Substitutions in a minibinder against a bacterial endosialidase

The target is a bacterial endosialidase, possibly a single domain of it.

Target sequence: MATVKELLRAEEDGTLSFGDYTLASKTKLDNYEFEGDLYKVKTFSEITKLEKNGMFVYESVPGSAVENFKETEKGVSFQVSAPEDVQFTLELEPESEYEVLIDGESAGKMTTNLSGKLSVSIELNPDENASVNVVKC

Starting binder: QFVFEDERMYYLFQRRRKRKGETDEERERKYLEFARRVAEAYERGEVRNENDFNVFMVEFLTEDD

A model of the two together, with the target as the first chain:
Amino acid sequence: MATVKELLRAEEDGTLSFGDYTLASKTKLDNYEFEGDLYKVKTFSEITKLEKNGMFVYESVPGSAVENFKETEKGVSFQVSAPEDVQFTLELEPESEYEVLIDGESAGKMTTNLSGKLSVSIELNPDENASVNVVKC
Amino acid sequence: QFVFEDERMYYLFQRRRKRKGETDEERERKYLEFARRVAEAYERGEVRNENDFNVFMVEFLTEDD
Repeated sequence: MATVKELLRAEEDGTLSFGDYTLASKTKLDNYEFEGDLYKVKTFSEITKLEKNGMFVYESVPGSAVENFKETEKGVSFQVSAPEDVQFTLELEPESEYEVLIDGESAGKMTTNLSGKLSVSIELNPDENASVNVVKC
Repeated sequence: QFVFEDERMYYLFQRRRKRKGETDEERERKYLEFARRVAEAYERGEVRNENDFNVFMVEFLTEDD
């Protein structure tokens, strides 16, 4: 089970892992310092959300666990698990085209909205995780 | 032009699993509120495509959390 019991932790490779969808009630961790930034996570069975310096980074319905979240030069990379199919939203560059890869396979090209948000659906079962790479075109 | 049929919108909204303790009546009432608000957003030009719709839907579903 890939849930993050600390709610949010830094990995040795400099990535972040967060989220515990097994929690029955909304649980928060505020003011987590990492590499000069302040992070906040809210997570439980119905939602997982990450903020960086008060700004939106990631949100999912239902709750999810995210491992090795990395802001790359052209987008983001992470692994996600959830108890069921998950819809997640990412903050990226506004009105920009991105290719979404799930487990190395293209799910197509998508364009962010005016606020830079991109929403992706992934089919998951309880013991599955998916590798997600979102790359600016 | 992005056009979203009521039947497709209902399907996308309702495919989420029923939350613990949620009644069918509460689920339907929540859908009706969502449908009204997304239609208003559409008329304002804020929902132009499927991505805009999905972003709006996630924000609606999480606004009380």

The structures are computed rather than measured, and every effect on binding is a call based on how a model judges the predicted interface.

N51F/E59Y seems to diminish predicted affinity sharply. In the starting design, our first reference, binder N51 hydrogen bonds to the backbone of target T111, K117 and S119, and binder E59 forms a salt bridge with target K117. Phenylalanine cannot make those hydrogen bonds and tyrosine has no charge, so either substitution could be responsible. The variant cannot be placed reliably on the target and is dropped.

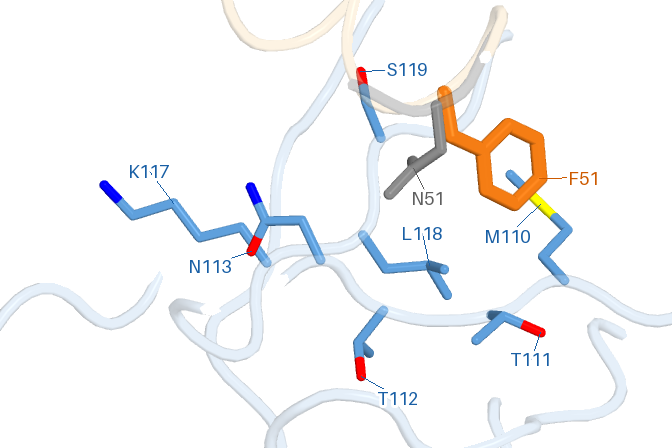
N51F laid onto the earlier pose near target T111, K117 and S119, with the old side chain gray, the new one orange and target residues blue. These views use one predicted model apiece and draw its polar contacts as dashes; some don't hold up in repeat predictions, and the text doesn't count them.

Relative to the reference, R16W/E59R is predicted to bind better. Binder R16, in the first helix, has no lasting contact, whereas the tryptophan lies against target V61, P62, D85, V86 and Q87. Binder R59 gives up the K117 salt bridge and only grazes target E59, and binder K18 takes over from R17 as the partner of target E84. A broad ring covering a partly hydrophobic patch is the likelier source of the gain, though the substitutions are not separated. This variant becomes the reference.

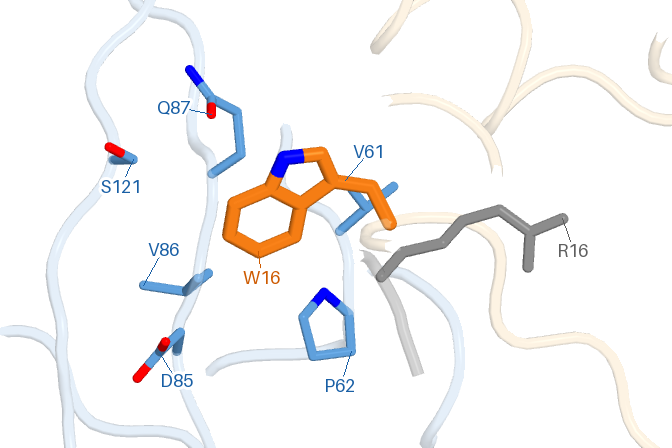
R16W with target V61, P62, D85, V86, Q87 and S121.

For the T62Y variant, predicted binding is far weaker than that of the reference. Binder T62, in the third helix, rests against target I47 and hydrogen bonds to target E59. With tyrosine the model finds no convincing complex, which suggests too little room for a large ring here. T62 stays.

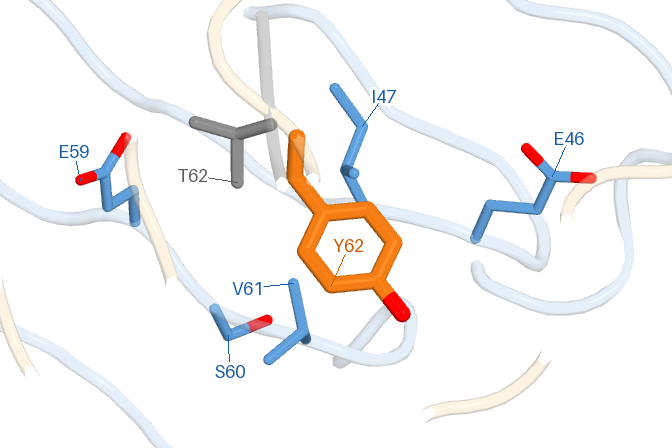
T62Y laid onto the earlier pose near target I47, E59 and V61.

With W16K/K20S, modelled binding is diminished. Binder S20 keeps the backbone hydrogen bond that K20 makes to target E46, but K16 reaches only Q87 out of the whole patch under the tryptophan. The salt bridge from binder K18 also goes, while R17 picks up other contacts. I read this mainly as the cost of losing the ring, and the reference is unchanged.

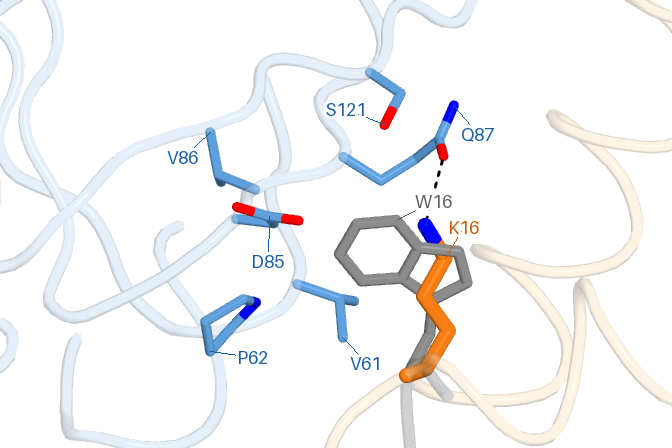
W16K with target V61, P62, D85, V86 and Q87.

What R19K/T62V/D65H does, basically, is boost predicted binding. The binder's last residue, D65, has no persistent partner in the reference, but histidine settles against target F44, E46 and I47 and hydrogen bonds to K26 and E46. It also removes a negative charge near that glutamate. Binder V62 trades a hydrogen bond for nonpolar contact with target E59 and still touches I47, while binder K19 loses the salt bridge R19 has with E46. The histidine looks the most useful, but all three go into the new reference together.

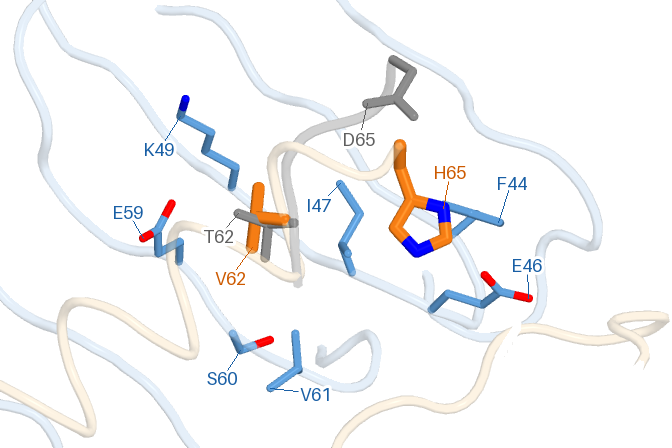
D65H and T62V near target F44, E46, I47 and E59, with the old binder laid onto the new pose.

The binder then gets L61I, and the predicted outcome is an improvement. Both side chains sit against target V61. Around the isoleucine, binder V58 now also reaches target V61 and binder V62 reaches target K49, while W16 loses touch with target S121. Branching nearer the backbone may seat this end of the third helix more snugly. I61 is carried forward.

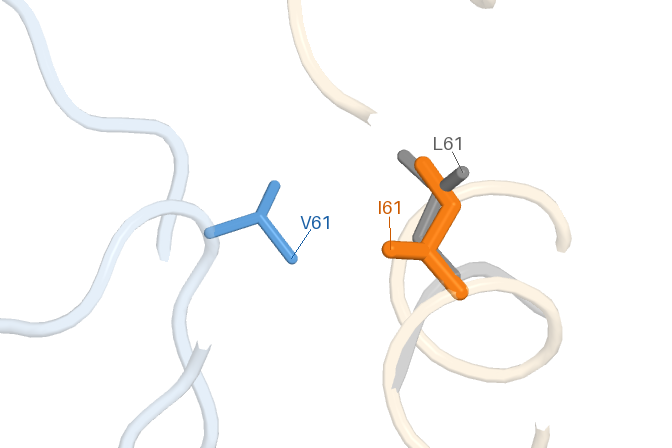
L61I beside target V61.

E28N seems to leave predicted affinity intact. This position in the binder's second helix does not engage the target with either side chain, so indifference to its charge is unsurprising. The reference keeps E28.

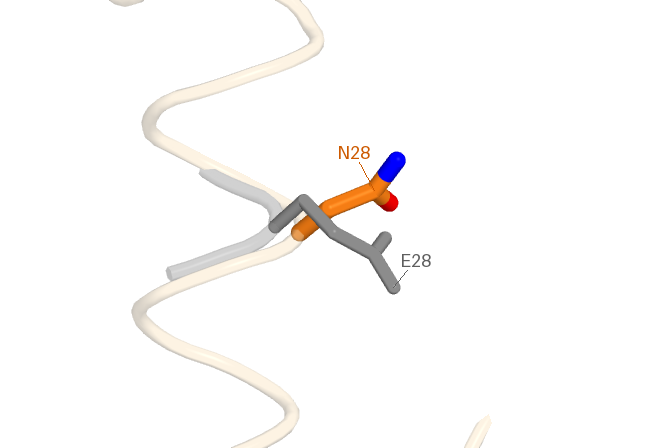
E28N, with no target residue close enough to draw.

Compared with the reference, E22V/T23S is expected to bind much worse. Both residues are in a binder loop and make no regular contact with the target before or after. The one new interaction, a hydrogen bond from binder D52 to target N113, does not explain the drop. An effect on the loop's shape is possible, but that is a guess. Neither substitution is kept.

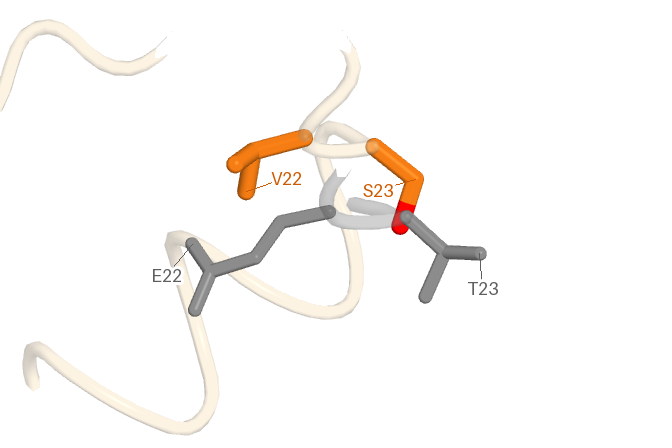
E22V and T23S, with no target residue close enough to draw.

The N54D variant has computed binding on par with the reference. Binder residue 54 leans on target Q87 either way. Aspartate is nearly the same size as asparagine, so shape may matter more than charge here. N54 stays.

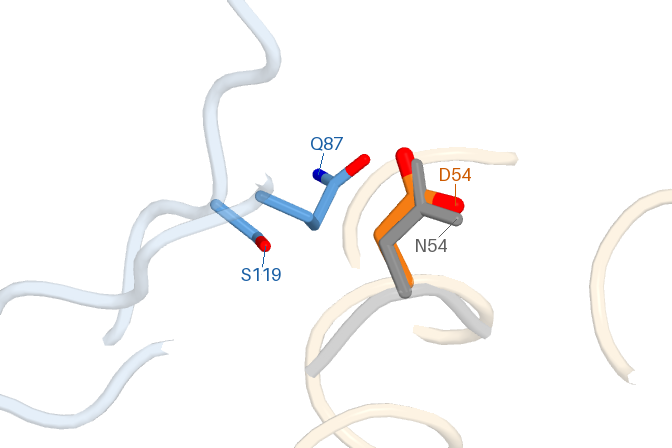
N54D beside target Q87 and S119.

With E22V/T23S/M57L, predicted binding is reduced. None of the three holds a contact with the target. The bond from binder D52 to target N113 appears again, and binder V62 loses target K49. The drop is smaller than with the loop pair alone, so M57L may offset some of it, though the contacts do not show how. The reference stands.

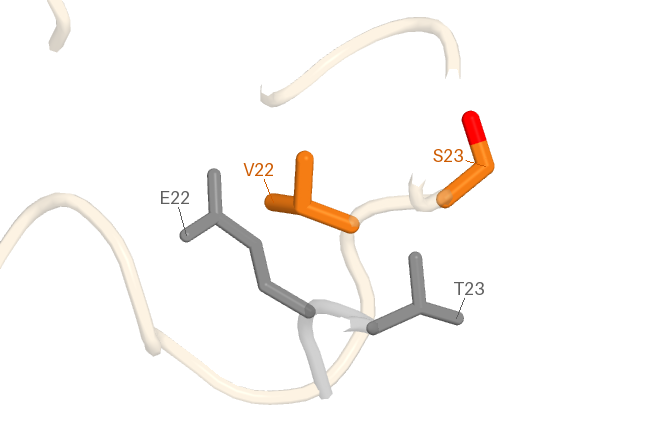
E22V and T23S in the variant that also has M57L, with no target residue near enough to show.

What K18L/N51F does is cut predicted binding heavily, leaving no dependable model of the complex. Leucine cannot keep the salt bridge from binder K18 to target E84, and phenylalanine again removes the amide with which binder N51 bonds to the target backbone. Both variants containing N51F fare alike, which casts suspicion on it, although each carries a second substitution. This one is dropped too.

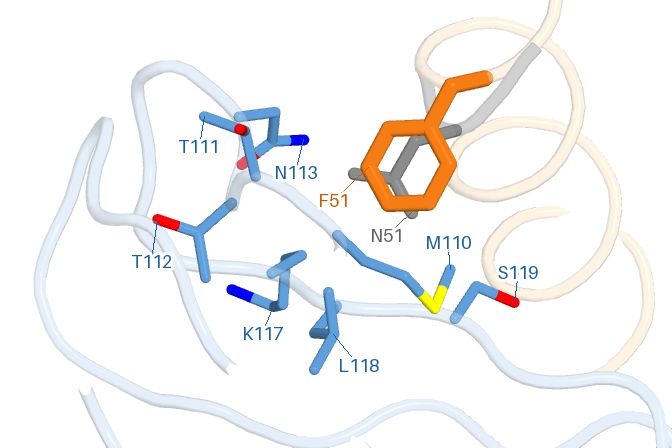
N51F near target T111, K117, L118 and S119.

The next change is W16S/R59H/H65R, and the modelled result is a steep decline. Binder R65 keeps the histidine's contacts with target F44, E46 and I47 and adds a salt bridge to E46. Binder H59 hydrogen bonds to target E59 in place of the arginine's salt bridge. Binder S16, however, only brushes target V61, and the nearby salt bridges from binder R15 and K18 disappear. As with W16K, uncovering the tryptophan's patch is the most plausible cause. Nothing is carried forward.

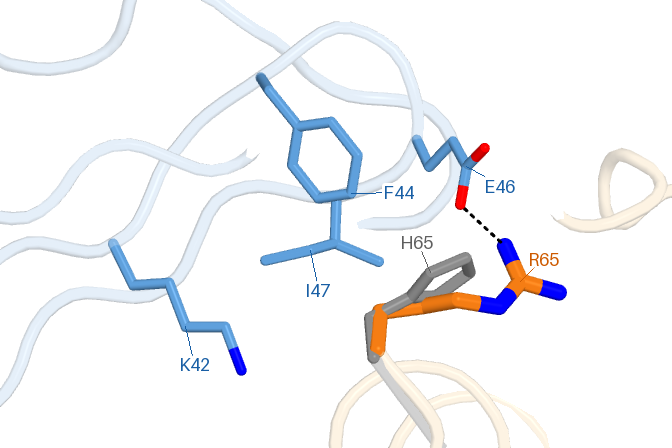
H65R with target K42, F44, E46 and I47.

F4I/Y42I seems to enhance predicted affinity. Neither binder position, one near the N terminus and one in the second helix, contacts the target before or after. Elsewhere, binder K18 gains target P62, K19 gains E46 and D52 bonds to N113, while binder R59 loses both its salt bridge to target E59 and its unfavorable closeness to target K49. The effect looks indirect, perhaps through the binder's own packing, and cannot be assigned to one substitution. This is the new reference.

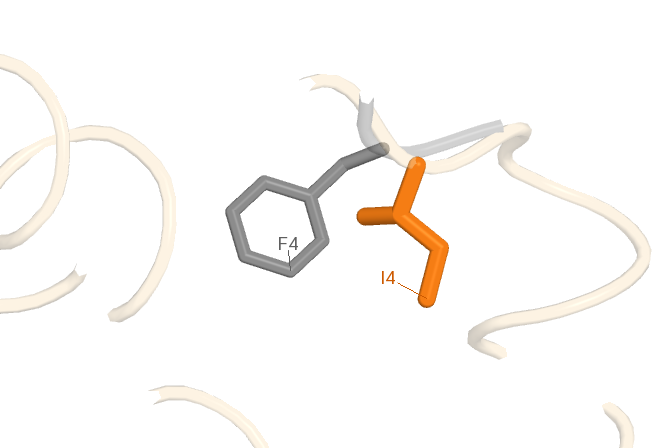
F4I, with no target residue close enough to draw.

Relative to that reference, N51E is predicted to bind worse. Binder N51 hydrogen bonds to the backbone of target T111, K117 and S119 and lies against L118. Glutamate keeps only the T111 bond and touches M110, and the neighboring bond from binder D52 to N113 is lost. This single substitution suggests that the site prefers a short amide able to both donate and accept hydrogen bonds, which also fits the phenylalanine results. N51 stays.

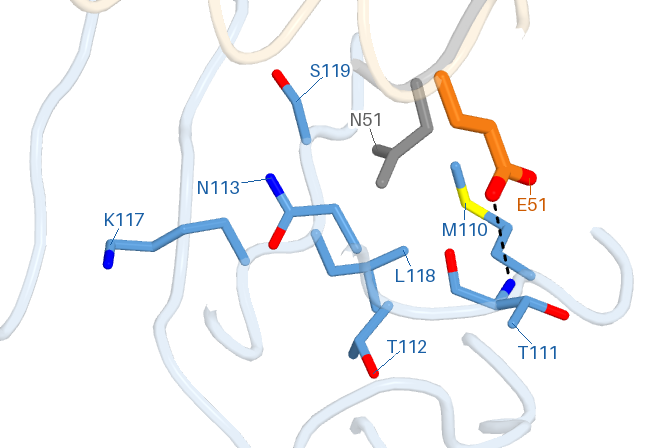
N51E with target M110, T111, K117, L118 and S119.

For the D6E/K20P/V62T variant, expected binding is weaker than that of the reference. Binder residue 6 stays clear of the target. Proline at 20 has no backbone NH and loses the hydrogen bond to target E46, and threonine at 62 keeps target I47 and E59 but loses K49. Binder D52 and N54 also lose their contacts, and a new salt bridge from K19 to target E46 evidently does not compensate. Either the proline or the threonine could be the cause, and the variant is set aside.

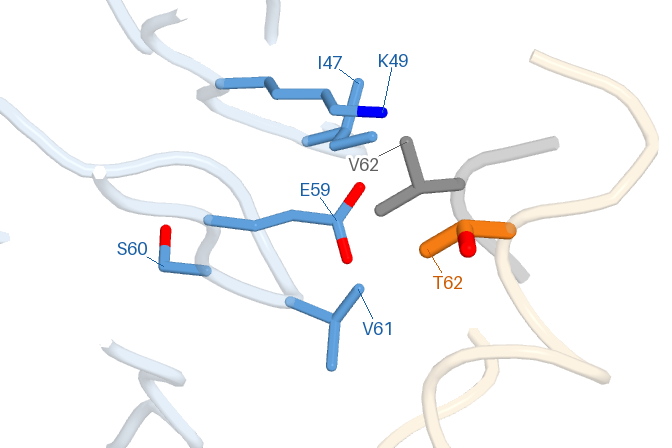
V62T with target I47, K49 and E59.

With R59H, predicted binding is preserved. Binder R59 is only marginally in contact with target E59, and histidine makes a hydrogen bond to it. Binder E63 gains a salt bridge with target K49 but also approaches the like-charged target E59, and binder K18 and K19 lose some contact. These shifts may cancel. The result also suggests R59H is not what hurts W16S/R59H/H65R. The reference keeps R59.

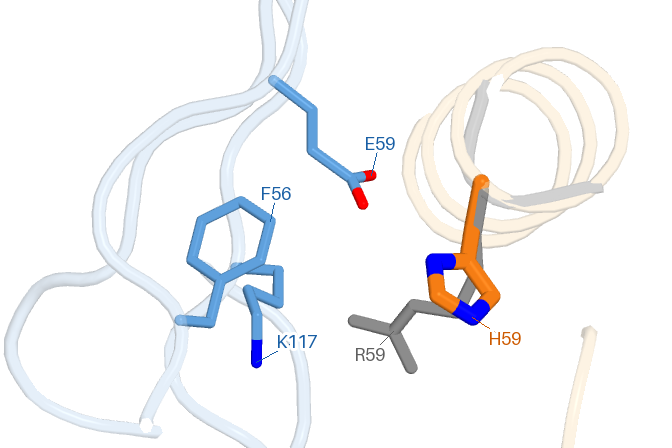
R59H near target F56, E59 and K117.

What D52A/N54Y/R59Q does is greatly reduce predicted binding, and the model no longer settles on a bound arrangement. Alanine removes the group with which binder D52 bonds to target N113, and tyrosine adds a large ring where binder N54 meets target Q87. Earlier references manage without that bond and position 59 contributes little, so crowding at 54 is my main suspect, though it is not isolated. None of the three is kept.

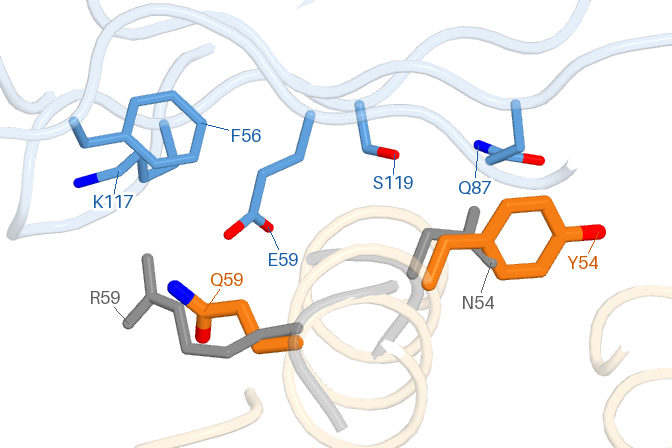
N54Y and R59Q laid onto the earlier pose near target E59, Q87, K117 and S119.

The binder is changed by R15A/V58R, and the predicted outcome is a large decline, again without a credible complex. Alanine loses the salt bridge from binder R15 to target D85. Binder V58 nestles among target E59, V61 and Q87, where a long, charged arginine may not fit. Either could account for the result, and the reference stays.

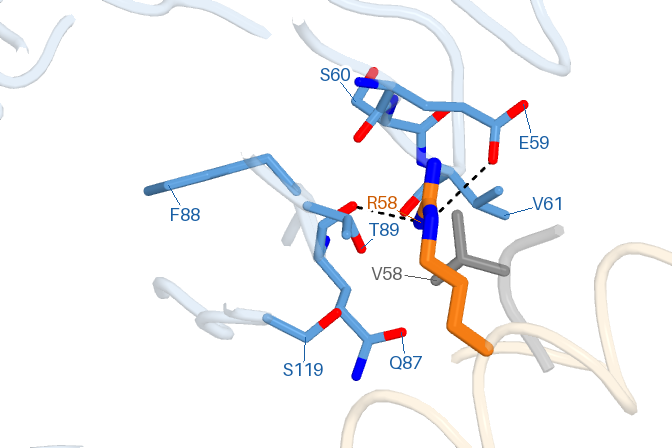
V58R laid among target E59, V61, Q87 and T89.

The best design overall is the F4I/Y42I variant, which also carries R16W, R19K, E59R, L61I, T62V and D65H. It has a confidently modelled interface and is predicted to bind far better than the start.

Final binder: QFVIEDERMYYLFQRWRKKKGETDEERERKYLEFARRVAEAIERGEVRNENDFNVFMVRFIVEDH

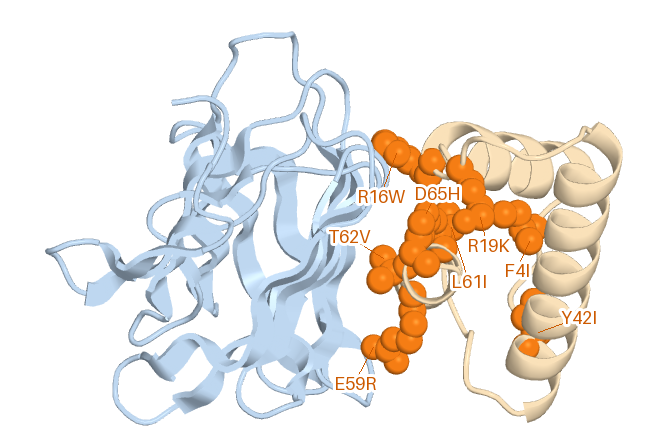
The final complex, with the target pale blue, the binder pale orange and side chains that differ from the start as orange spheres.

For this target, the predictions favor a large aromatic at binder position 16, covering target V61, P62 and D85 to Q87, and asparagine at 51, bonding to the backbone of target T111, K117 and S119. Along the third helix they favor compact side chains: asparagine or aspartate at 54, and branched hydrophobics V58, I61 and V62 facing target I47, E59, V61 and Q87. Around the edge, the best model has binder R15 and K18 pairing with target D85 and E84, the backbone of binder K20 bonding to target E46, and binder H65 against target F44, E46 and I47, although none of these is tested alone.

Binder positions 28 and 59 look more forgiving. The predictions argue against giving up W16 or N51, against a bulky ring at 62 and, less certainly, against large side chains at 54 or 58 and proline at 20. Residues away from the interface also deserve care, since the pairs at 4 and 42 and at 22 and 23 both shift predicted binding without contacting the target.